# Design review: a minibinder against ribonuclease VapC

The target is ribonuclease VapC from Novosphingobium.

Target sequence: MIVVDASLAVKWYLREALTFKALDILYEHGGGIIVPDLFVSEVTGALVRRANIDKARRPDSEIAIARFMGLFETDALTAIRSAPETLTRAAALAMDLGHPLKDCIYLALAMERECPLVTADAKFAVKAREVWEAVRVLGA

Starting binder: GKEETLKFLKVLQFTDEGNSDEDVEAMILIIAWLLSKGRGVSEELFEKFIEVLVEMMEDKEKMEEFKSLNMEELIDAIEEILEEFLEEN

Predicted structure:
């Protein structure tokens, strides 16, 4: 079981550096990936921003959004509703680390479930490792 | 293998029909990656193989051939190209 964040998952659809390494996470860990509810909005938001930056890309973003939503029909990903206790812990982590709440919700979930967090955000990973040793950076 | 590759393409929600050029290109690259991974192809050889496939996809006739294939046929085609590539490298 692992937690992934949006910085990793957007690479499944945006043809960025590390796309194959991001796909490998999905291939090797599919069926054991958990994410907080906000993940769905964050990834969808990235795909929307692509179309807003370049309107010719709208058909591509619509297809990618549909494919992304389809992942939740296949058992590859499980979205977890954030309990009040999890959000309270995430808030404390965010204030302790001096980091945005959004990222610390992923960290709180990973710690609560005693599993790795994999992120493409190296700066966040450095901070998160201060409190959770099972934080990994995509590609490292 | 072929069965695992097909299963993963379906997880990613690719289909046999209605694919744009970009979708077919994405499928080709993902297939190449999974087949290379299954054969233990080095990262260096994989990058060279990707360069070969990118050049082939720039050829209009070759791209139309790829677009005419369903996912299983596309996997077979890429596997054949990989085998020829490995014999030469």
């Amino acid at each position: 079981m692992i937690v992934v964040d949006a910085s990793l998952a957007v690479k499944w659809y945006l043809r960025e550096a590390l796309t194959f390494k991001a796909l490998d996470i999905l291939y090797e860990h599919g069926g054991g990936i958990i994410v907080p509810d906000l993940f769905v909005s964050e990834v969808t938001g990235a795909l929307v921003r692509r179309a807003n930056i370049d309107k010719a890309r709208r058909p591509d973003s619509e297809i990618a959004i549909a494919r992304f939503m389809g992942l939740f029909e296949t058992d590859a990903l499980t979205a977890i509703r954030s309990a009040p206790e999890t959000l309270t812990r995430a808030a404390a982590l965010a204030m302790d680390l001096g980091h945005p709440l959004k990222d610390c919700i992923y960290l709180a979930l990973a710690m609560e479930r005693e599993c790795p967090l994999v992120t493409a955000d190296a700066k966040f990973a450095v901070k998160a490792r201060e409190v959770w040793e099972a934080v990994r950076v995509l590609g490292a | 293998g072929k069965e695992e590759t097909l299963k993963f393409l379906k997880v990613l929600q690719f289909t046999d029909e209605g694919n744009s050029d970009e979708d077919v290109e994405a499928m080709i690259l993902i297939i190449a990656w999974l087949l290379s991974k299954g054969r233990g192809v080095s990262e260096e050889l994989f990058e060279k193989f990707i360069e070969v496939l990118v050049e082939m996809m720039e050829d209009k006739e070759k791209m139309e051939e790829f677009k005419s294939l369903n996912m299983e046929e596309l996997i077979d085609a890429i596997e054949e190209i990989l085998e020829e590539f490995l014999e030469e490298n």

All structures and binding outcomes here are computed predictions, not laboratory measurements.

## 1. V11K/W33R

Binder Val11 grazes target Leu71, Thr74 and Ala76, while binder Trp33 rests on target Phe20, Leu23 and Asp24. Computed binding is essentially unchanged. Lys11 and Arg33 form salt bridges to target Asp75 and Asp24, perhaps offset by Arg33 approaching the positive target Lys21. Only improvements are carried forward, so the starting design remains the parent.

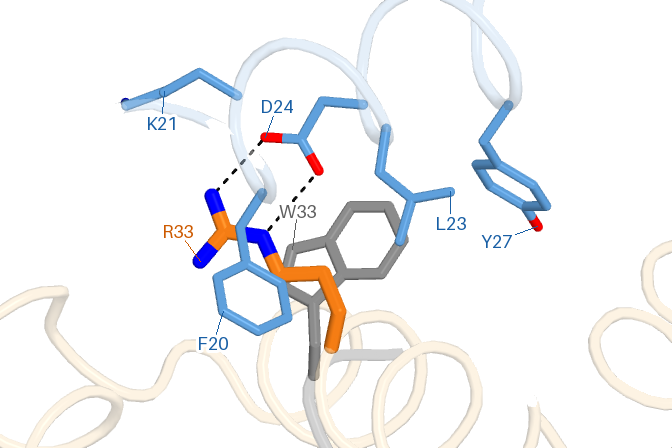
W33R beside target Phe20, Lys21 and Asp24, with the old side chain gray, the new one orange and target residues blue. Throughout, dashed lines are the polar contacts of just the one model drawn; the description keeps to bonds found in a majority of the models.

## 2. V11I/G18Y

Binder Val11 sits loosely against the target, and Gly18, in a loop, has no stable contact. The pair is predicted to improve binding and becomes the parent. Neither new side chain adds contacts, but binder Gln13 gains a backbone hydrogen bond to target Arg67, and binder Asn19 meets target Ile63. The benefit may be indirect.

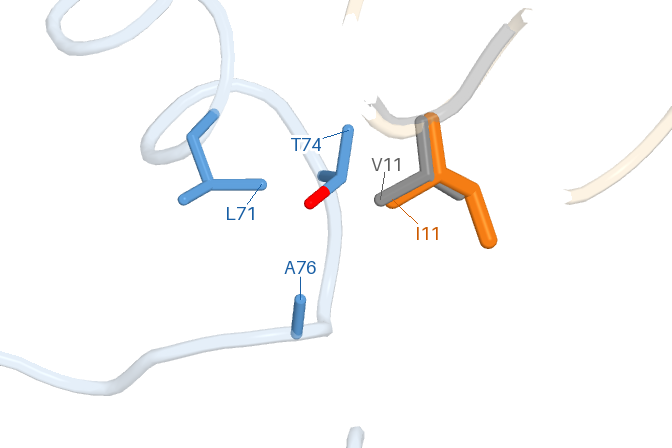
V11I near target Leu71, Thr74 and Ala76.

## 3. E4W/F8I/I11N

In the binder's first helix, Phe8 lies against target Leu26 and Tyr27, while Glu4 and Ile11 make glancing contacts. Computed binding goes down sharply. No reliable pose emerges, so lost hydrophobic surface at positions 8 and 11 is only a possible cause.

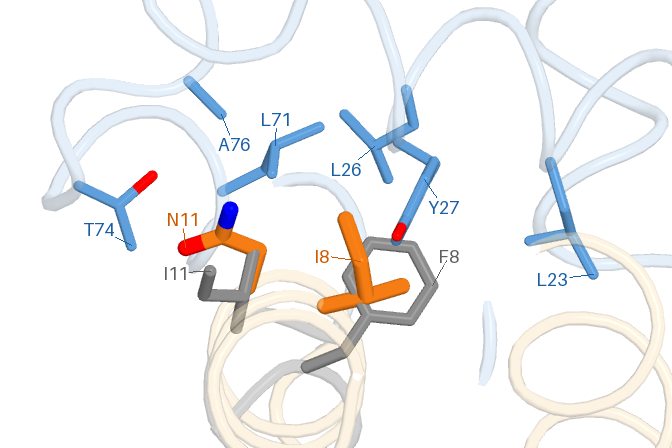
I11N and F8I with target Leu26, Tyr27 and Leu71.

## 4. F14P/K37Y/F46Y

Binder Phe14 touches target Arg67, Lys37 pairs with target Asp24 and Glu28, and Phe46 meets target Phe20. This step is expected to hurt badly. The binder cannot be placed with confidence, but tyrosine cannot keep lysine's salt bridges, and proline may distort the loop.

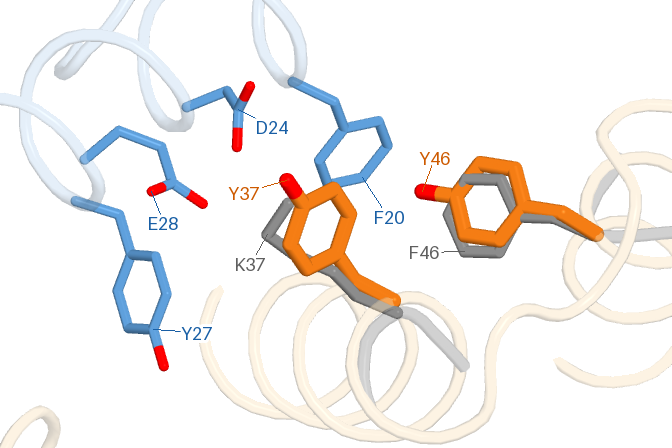
K37Y and F46Y laid onto the parent's pose, with target Phe20, Asp24 and Glu28.

## 5. L12F/F14I/E22D

Binder Leu12 and Phe14 contact target Leu23 and Arg67 respectively, and Glu22 lies near the like-charged target Asp60. The variant greatly underperforms in silico. Its placement is too uncertain for contacts to explain why.

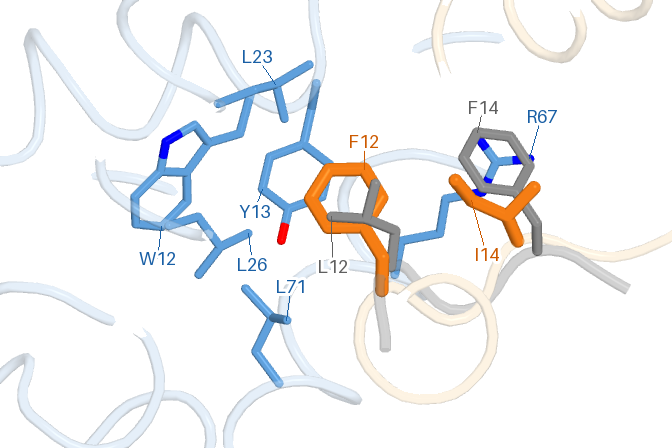
L12F and F14I with target Tyr13, Leu23 and Arg67.

## 6. F8Y/E22D/K37W

Binder Phe8 and Lys37 both lean on target Tyr27, and Glu22 neighbors target Asp60. The replacements are expected to reduce affinity severely. There is no dependable pose, though removing Lys37's charge beside target Asp24 and Glu28 is a plausible cost, as in step 4.

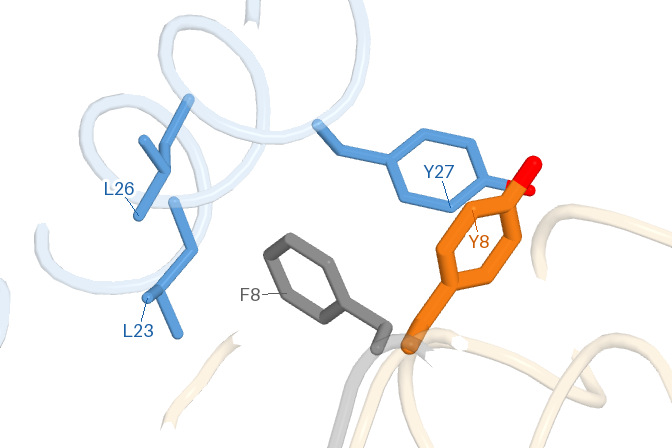
F8Y laid onto the parent's pose, with target Leu23, Leu26 and Tyr27.

## 7. Q13I/W33Y/F46I

Binder Gln13 hydrogen-bonds to target Arg67 and Gly70, while Trp33 and Phe46 share target Phe20. Computed binding falls steeply. The pose is unresolved, but shrinking two neighbors of target Phe20 may leave that ring poorly covered.

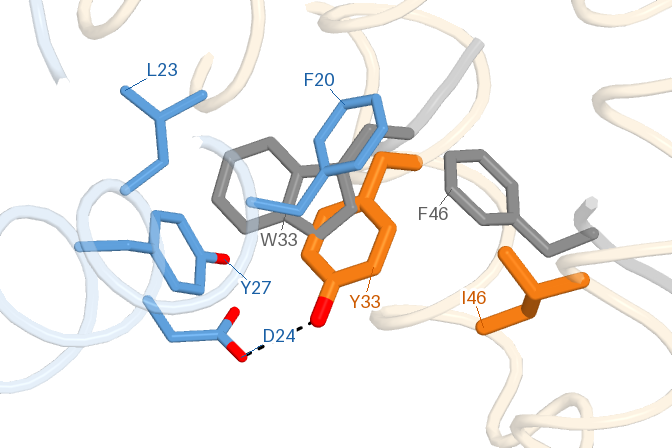
W33Y and F46I around target Phe20, Leu23 and Asp24.

## 8. Q13T/W33Y/E43T

Binder Gln13 and Trp33 change again, now with Glu43, which brushes target Lys21. This is predicted to impair binding heavily, and no trustworthy pose results. Tyr33 is common to this step and the previous one, but neither isolates it.

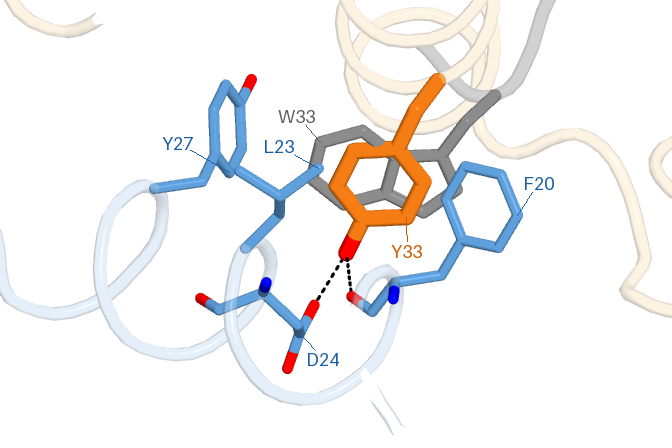
W33Y beside target Phe20, Leu23, Asp24 and Tyr27.

## 9. I11K/Q13G/E22F

Binder Ile11 skims target Ala76, Gln13 holds target Arg67 and Gly70, and Glu22 faces target Asp60. The variant underperforms in silico by a wide margin. Lys11 reaches the backbone of target Gly30, and Phe22 settles on target Asp60, Ile63 and Ala64. However, binder Leu12 and Ile30 leave target Leu23, possibly outweighing those gains.

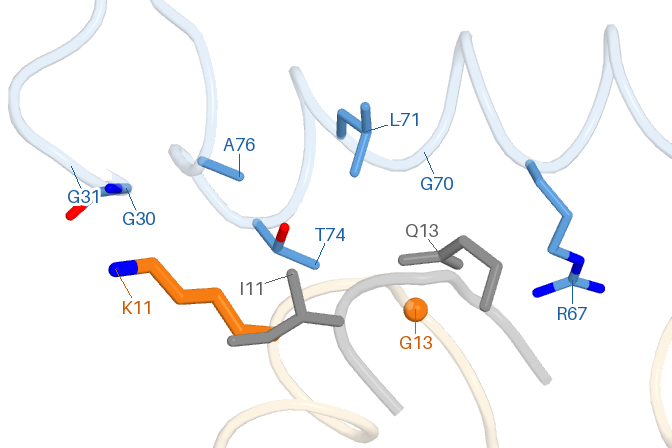
I11K and Q13G with target Gly30, Arg67, Gly70 and Ala76.

## 10. I11V/F14G/E22R

Binder Ile11 is lightly engaged, Phe14 rests on target Arg67, and Glu22 adjoins target Asp60. The step is expected to hurt substantially. Arg22 forms a salt bridge to target Asp60 but approaches target Arg57, apparently trading one repulsion for another. Gly14 loses the packing and may loosen the loop.

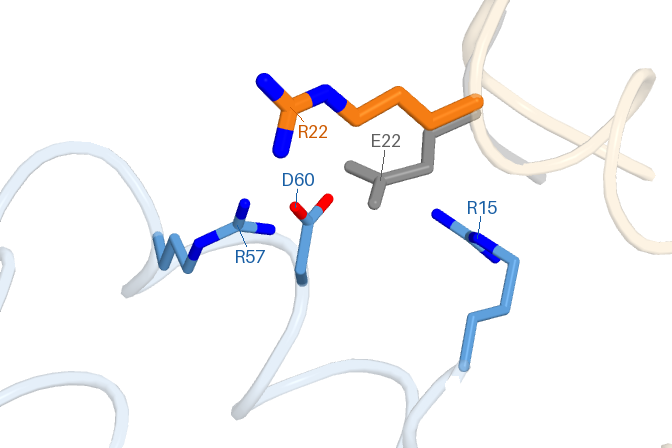
E22R among target Arg15, Arg57 and Asp60.

## 11. L12F/Q13N/L29F

Binder Leu12 touches target Leu23, Gln13 bonds to target Arg67 and Gly70, and Leu29 grazes target Phe20. Computed binding drops far below the parent's. Phe12 spreads onto target Trp12, Tyr13 and Leu26, and Phe29 meets target Arg15. The cost may lie in Asn13 losing its hydrogen bonds, or binder Ile30 and Lys37 releasing target Leu23 and Glu28.

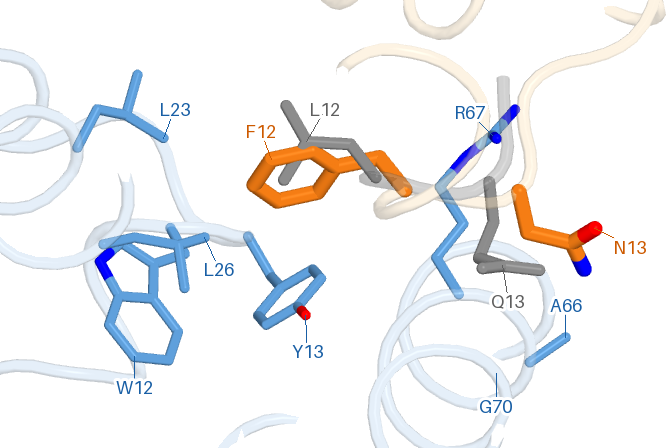
L12F and Q13N with target Trp12, Tyr13, Leu23 and Arg67.

## 12. Q13L/E22Y/A26W

Binder Gln13 engages target Gly70, Glu22 sits by target Asp60, and Ala26 just reaches target Arg15. The changes are expected to reduce affinity greatly. Trp26 lies against target Leu14, Arg15 and Thr19, but Leu13 loses target Gly70 and Tyr22 finds no steady partner. The added bulk seemingly fails to compensate.

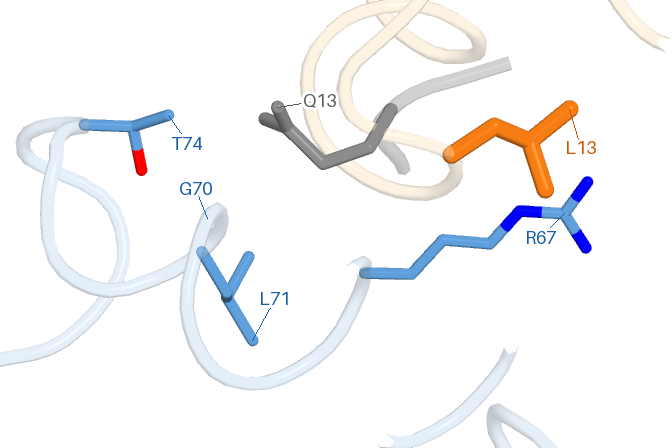
Q13L near target Arg67, Gly70 and Leu71.

## 13. E4N/Q13W

Binder Glu4 brushes target Tyr27, and Gln13 nestles against target Arg67 and Gly70. The pair is predicted to impair binding strongly. Asn4 has no lasting contact. Trp13 keeps the backbone bond to target Arg67, but binder Phe14 loses its packing there, suggesting crowding.

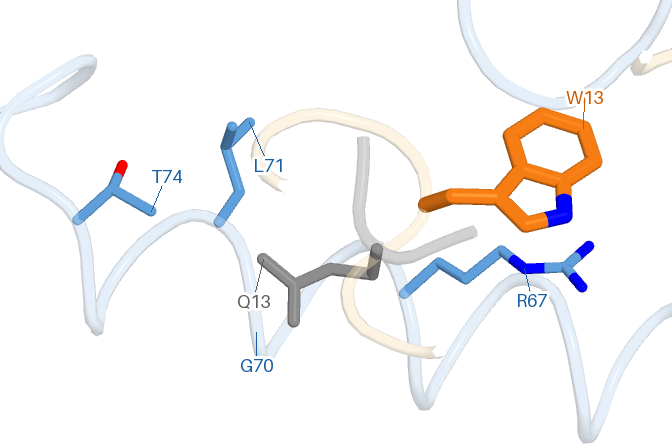
Q13W beside target Arg67 and Gly70.

## 14. I11A/F14H/F46Y

Binder Ile11 skims target Leu71, while Phe14 and Phe46 cover target Arg67 and Phe20. Computed binding goes far down, leaving no credible pose. All three replacements lower hydrophobicity, which may be the cause.

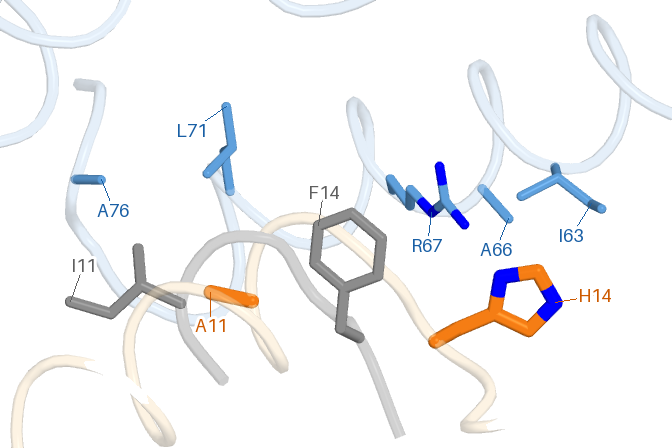
F14H and I11A with target Arg67, Leu71 and Ala76.

## 15. Q13G/W33F/V54D

Binder Gln13 contacts target Arg67 and Gly70, Trp33 spans target Phe20, Leu23 and Asp24, and Val54 has no stable partner. The variant outperforms the parent in silico and replaces it.

Asp54 forms a salt bridge from the third helix to target Arg15. Phe33 retains target Phe20 and Asp24, and binder Leu29 closes onto target Arg15 and Phe20. The new charge pair plausibly helps, though no replacement is isolated. Gln13 proves dispensable here, as do the Leu12 and Ile30 contacts with target Leu23, so those losses alone probably do not explain earlier declines.

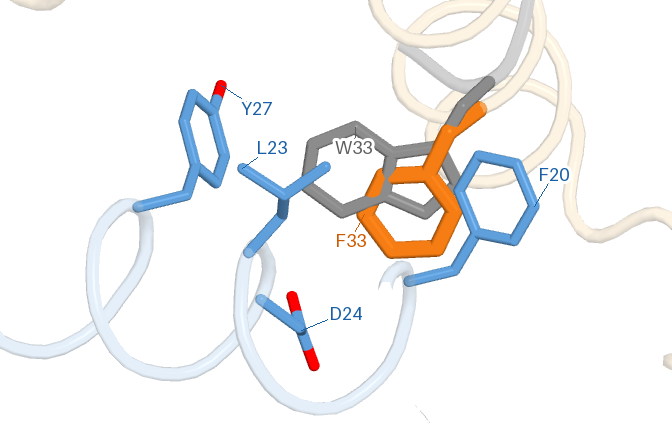
W33F against target Phe20, Leu23, Asp24 and Tyr27.

## 16. F8I/E22I/F46M

Binder Phe8 rests on target Leu26 and Tyr27, Glu22 now pairs with target Arg57, and Phe46 meets target Phe20. The step is expected to hurt severely. Ile8 keeps its partners, but Ile22 loses the salt bridge, and both Met46 and binder Leu29 come off target Phe20. Either loss could contribute.

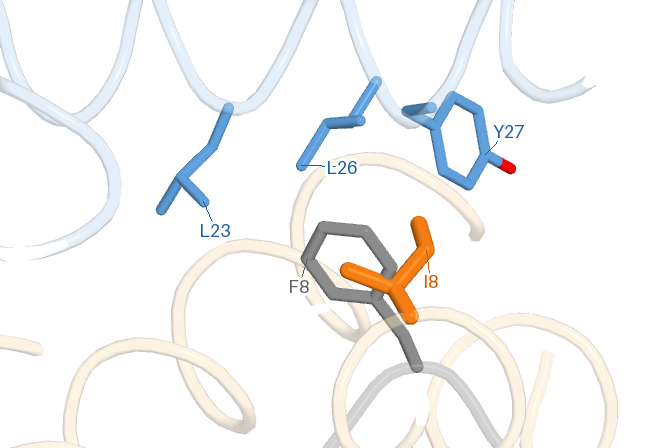
F8I beside target Leu23, Leu26 and Tyr27.

## 17. S20T/A26N/L34V

Binder Ser20 and Ala26 lack steady contacts, while Leu34 leans on target Tyr27. The replacements are expected to enhance affinity and are kept.

Thr20 touches target Pro59 and hydrogen-bonds to target Asp60, a role suited to its methyl and hydroxyl groups. Asn26 bonds to the backbone of target Tyr13, and binder Leu12 gains contacts with target Trp12 and Tyr13. Together these probably outweigh Val34's lighter touch on target Tyr27.

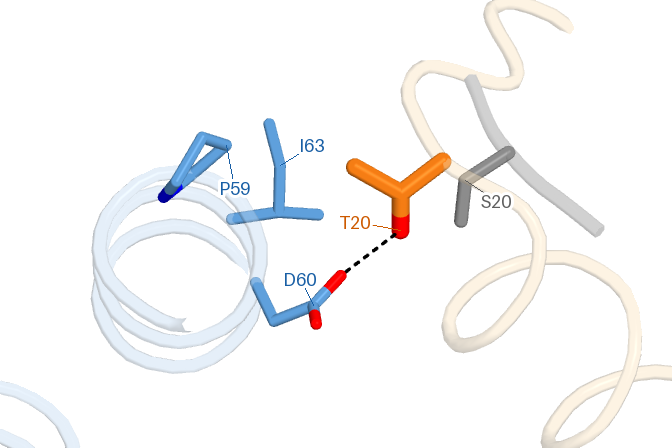
S20T with target Pro59, Asp60 and Ile63.

## The final design and what the target favors

The best design carries V11I/Q13G/G18Y/S20T/A26N/W33F/L34V/V54D, from steps 2, 15 and 17. Its computed binding is far better than the starting design's, and its interface is confidently modelled.

Final binder: GKEETLKFLKILGFTDEYNTDEDVENMILIIAFVLSKGRGVSEELFEKFIEVLDEMMEDKEKMEEFKSLNMEELIDAIEEILEEFLEEN

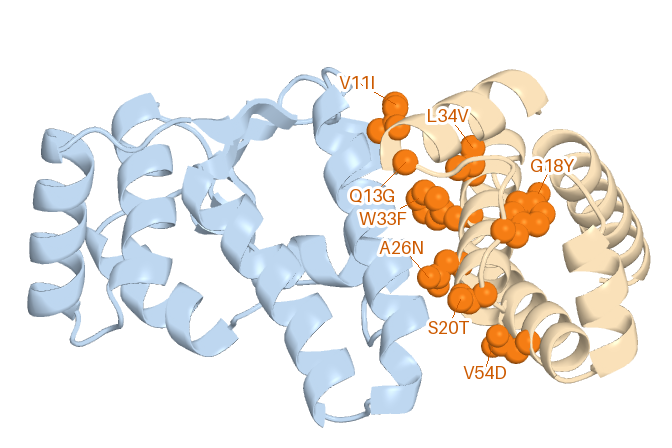
The final complex, with the target pale blue, the binder pale orange and side chains that differ from the start as orange spheres.

The predictions favor hydrophobic cover for target Phe20, supplied by binder Leu29, Phe33, Phe46 and Ile50. Binder Phe8, Leu12 and Ile30 extend that cover across target Trp12, Tyr13, Leu23, Leu26 and Tyr27, while binder Phe14 lies against target Arg67.

Around this core, they favor complementary charges: binder Lys37 with target Asp24 and Glu28, and binder Asp23, Glu43 and Asp54 with target Arg67, Lys21 and Arg15 respectively. Binder Glu22 pairs with target Arg50 and Arg57 despite the nearby target Asp60. Small hydrogen-bonding side chains suit binder positions 20 and 26.

The predictions disfavor every tested combination that replaces binder Phe8, Phe14, Glu22, Lys37 or Phe46, or that puts tyrosine at 33 or a bulky hydrophobic residue at 13. Because the replacements always come in groups, these preferences remain inferences for any single position.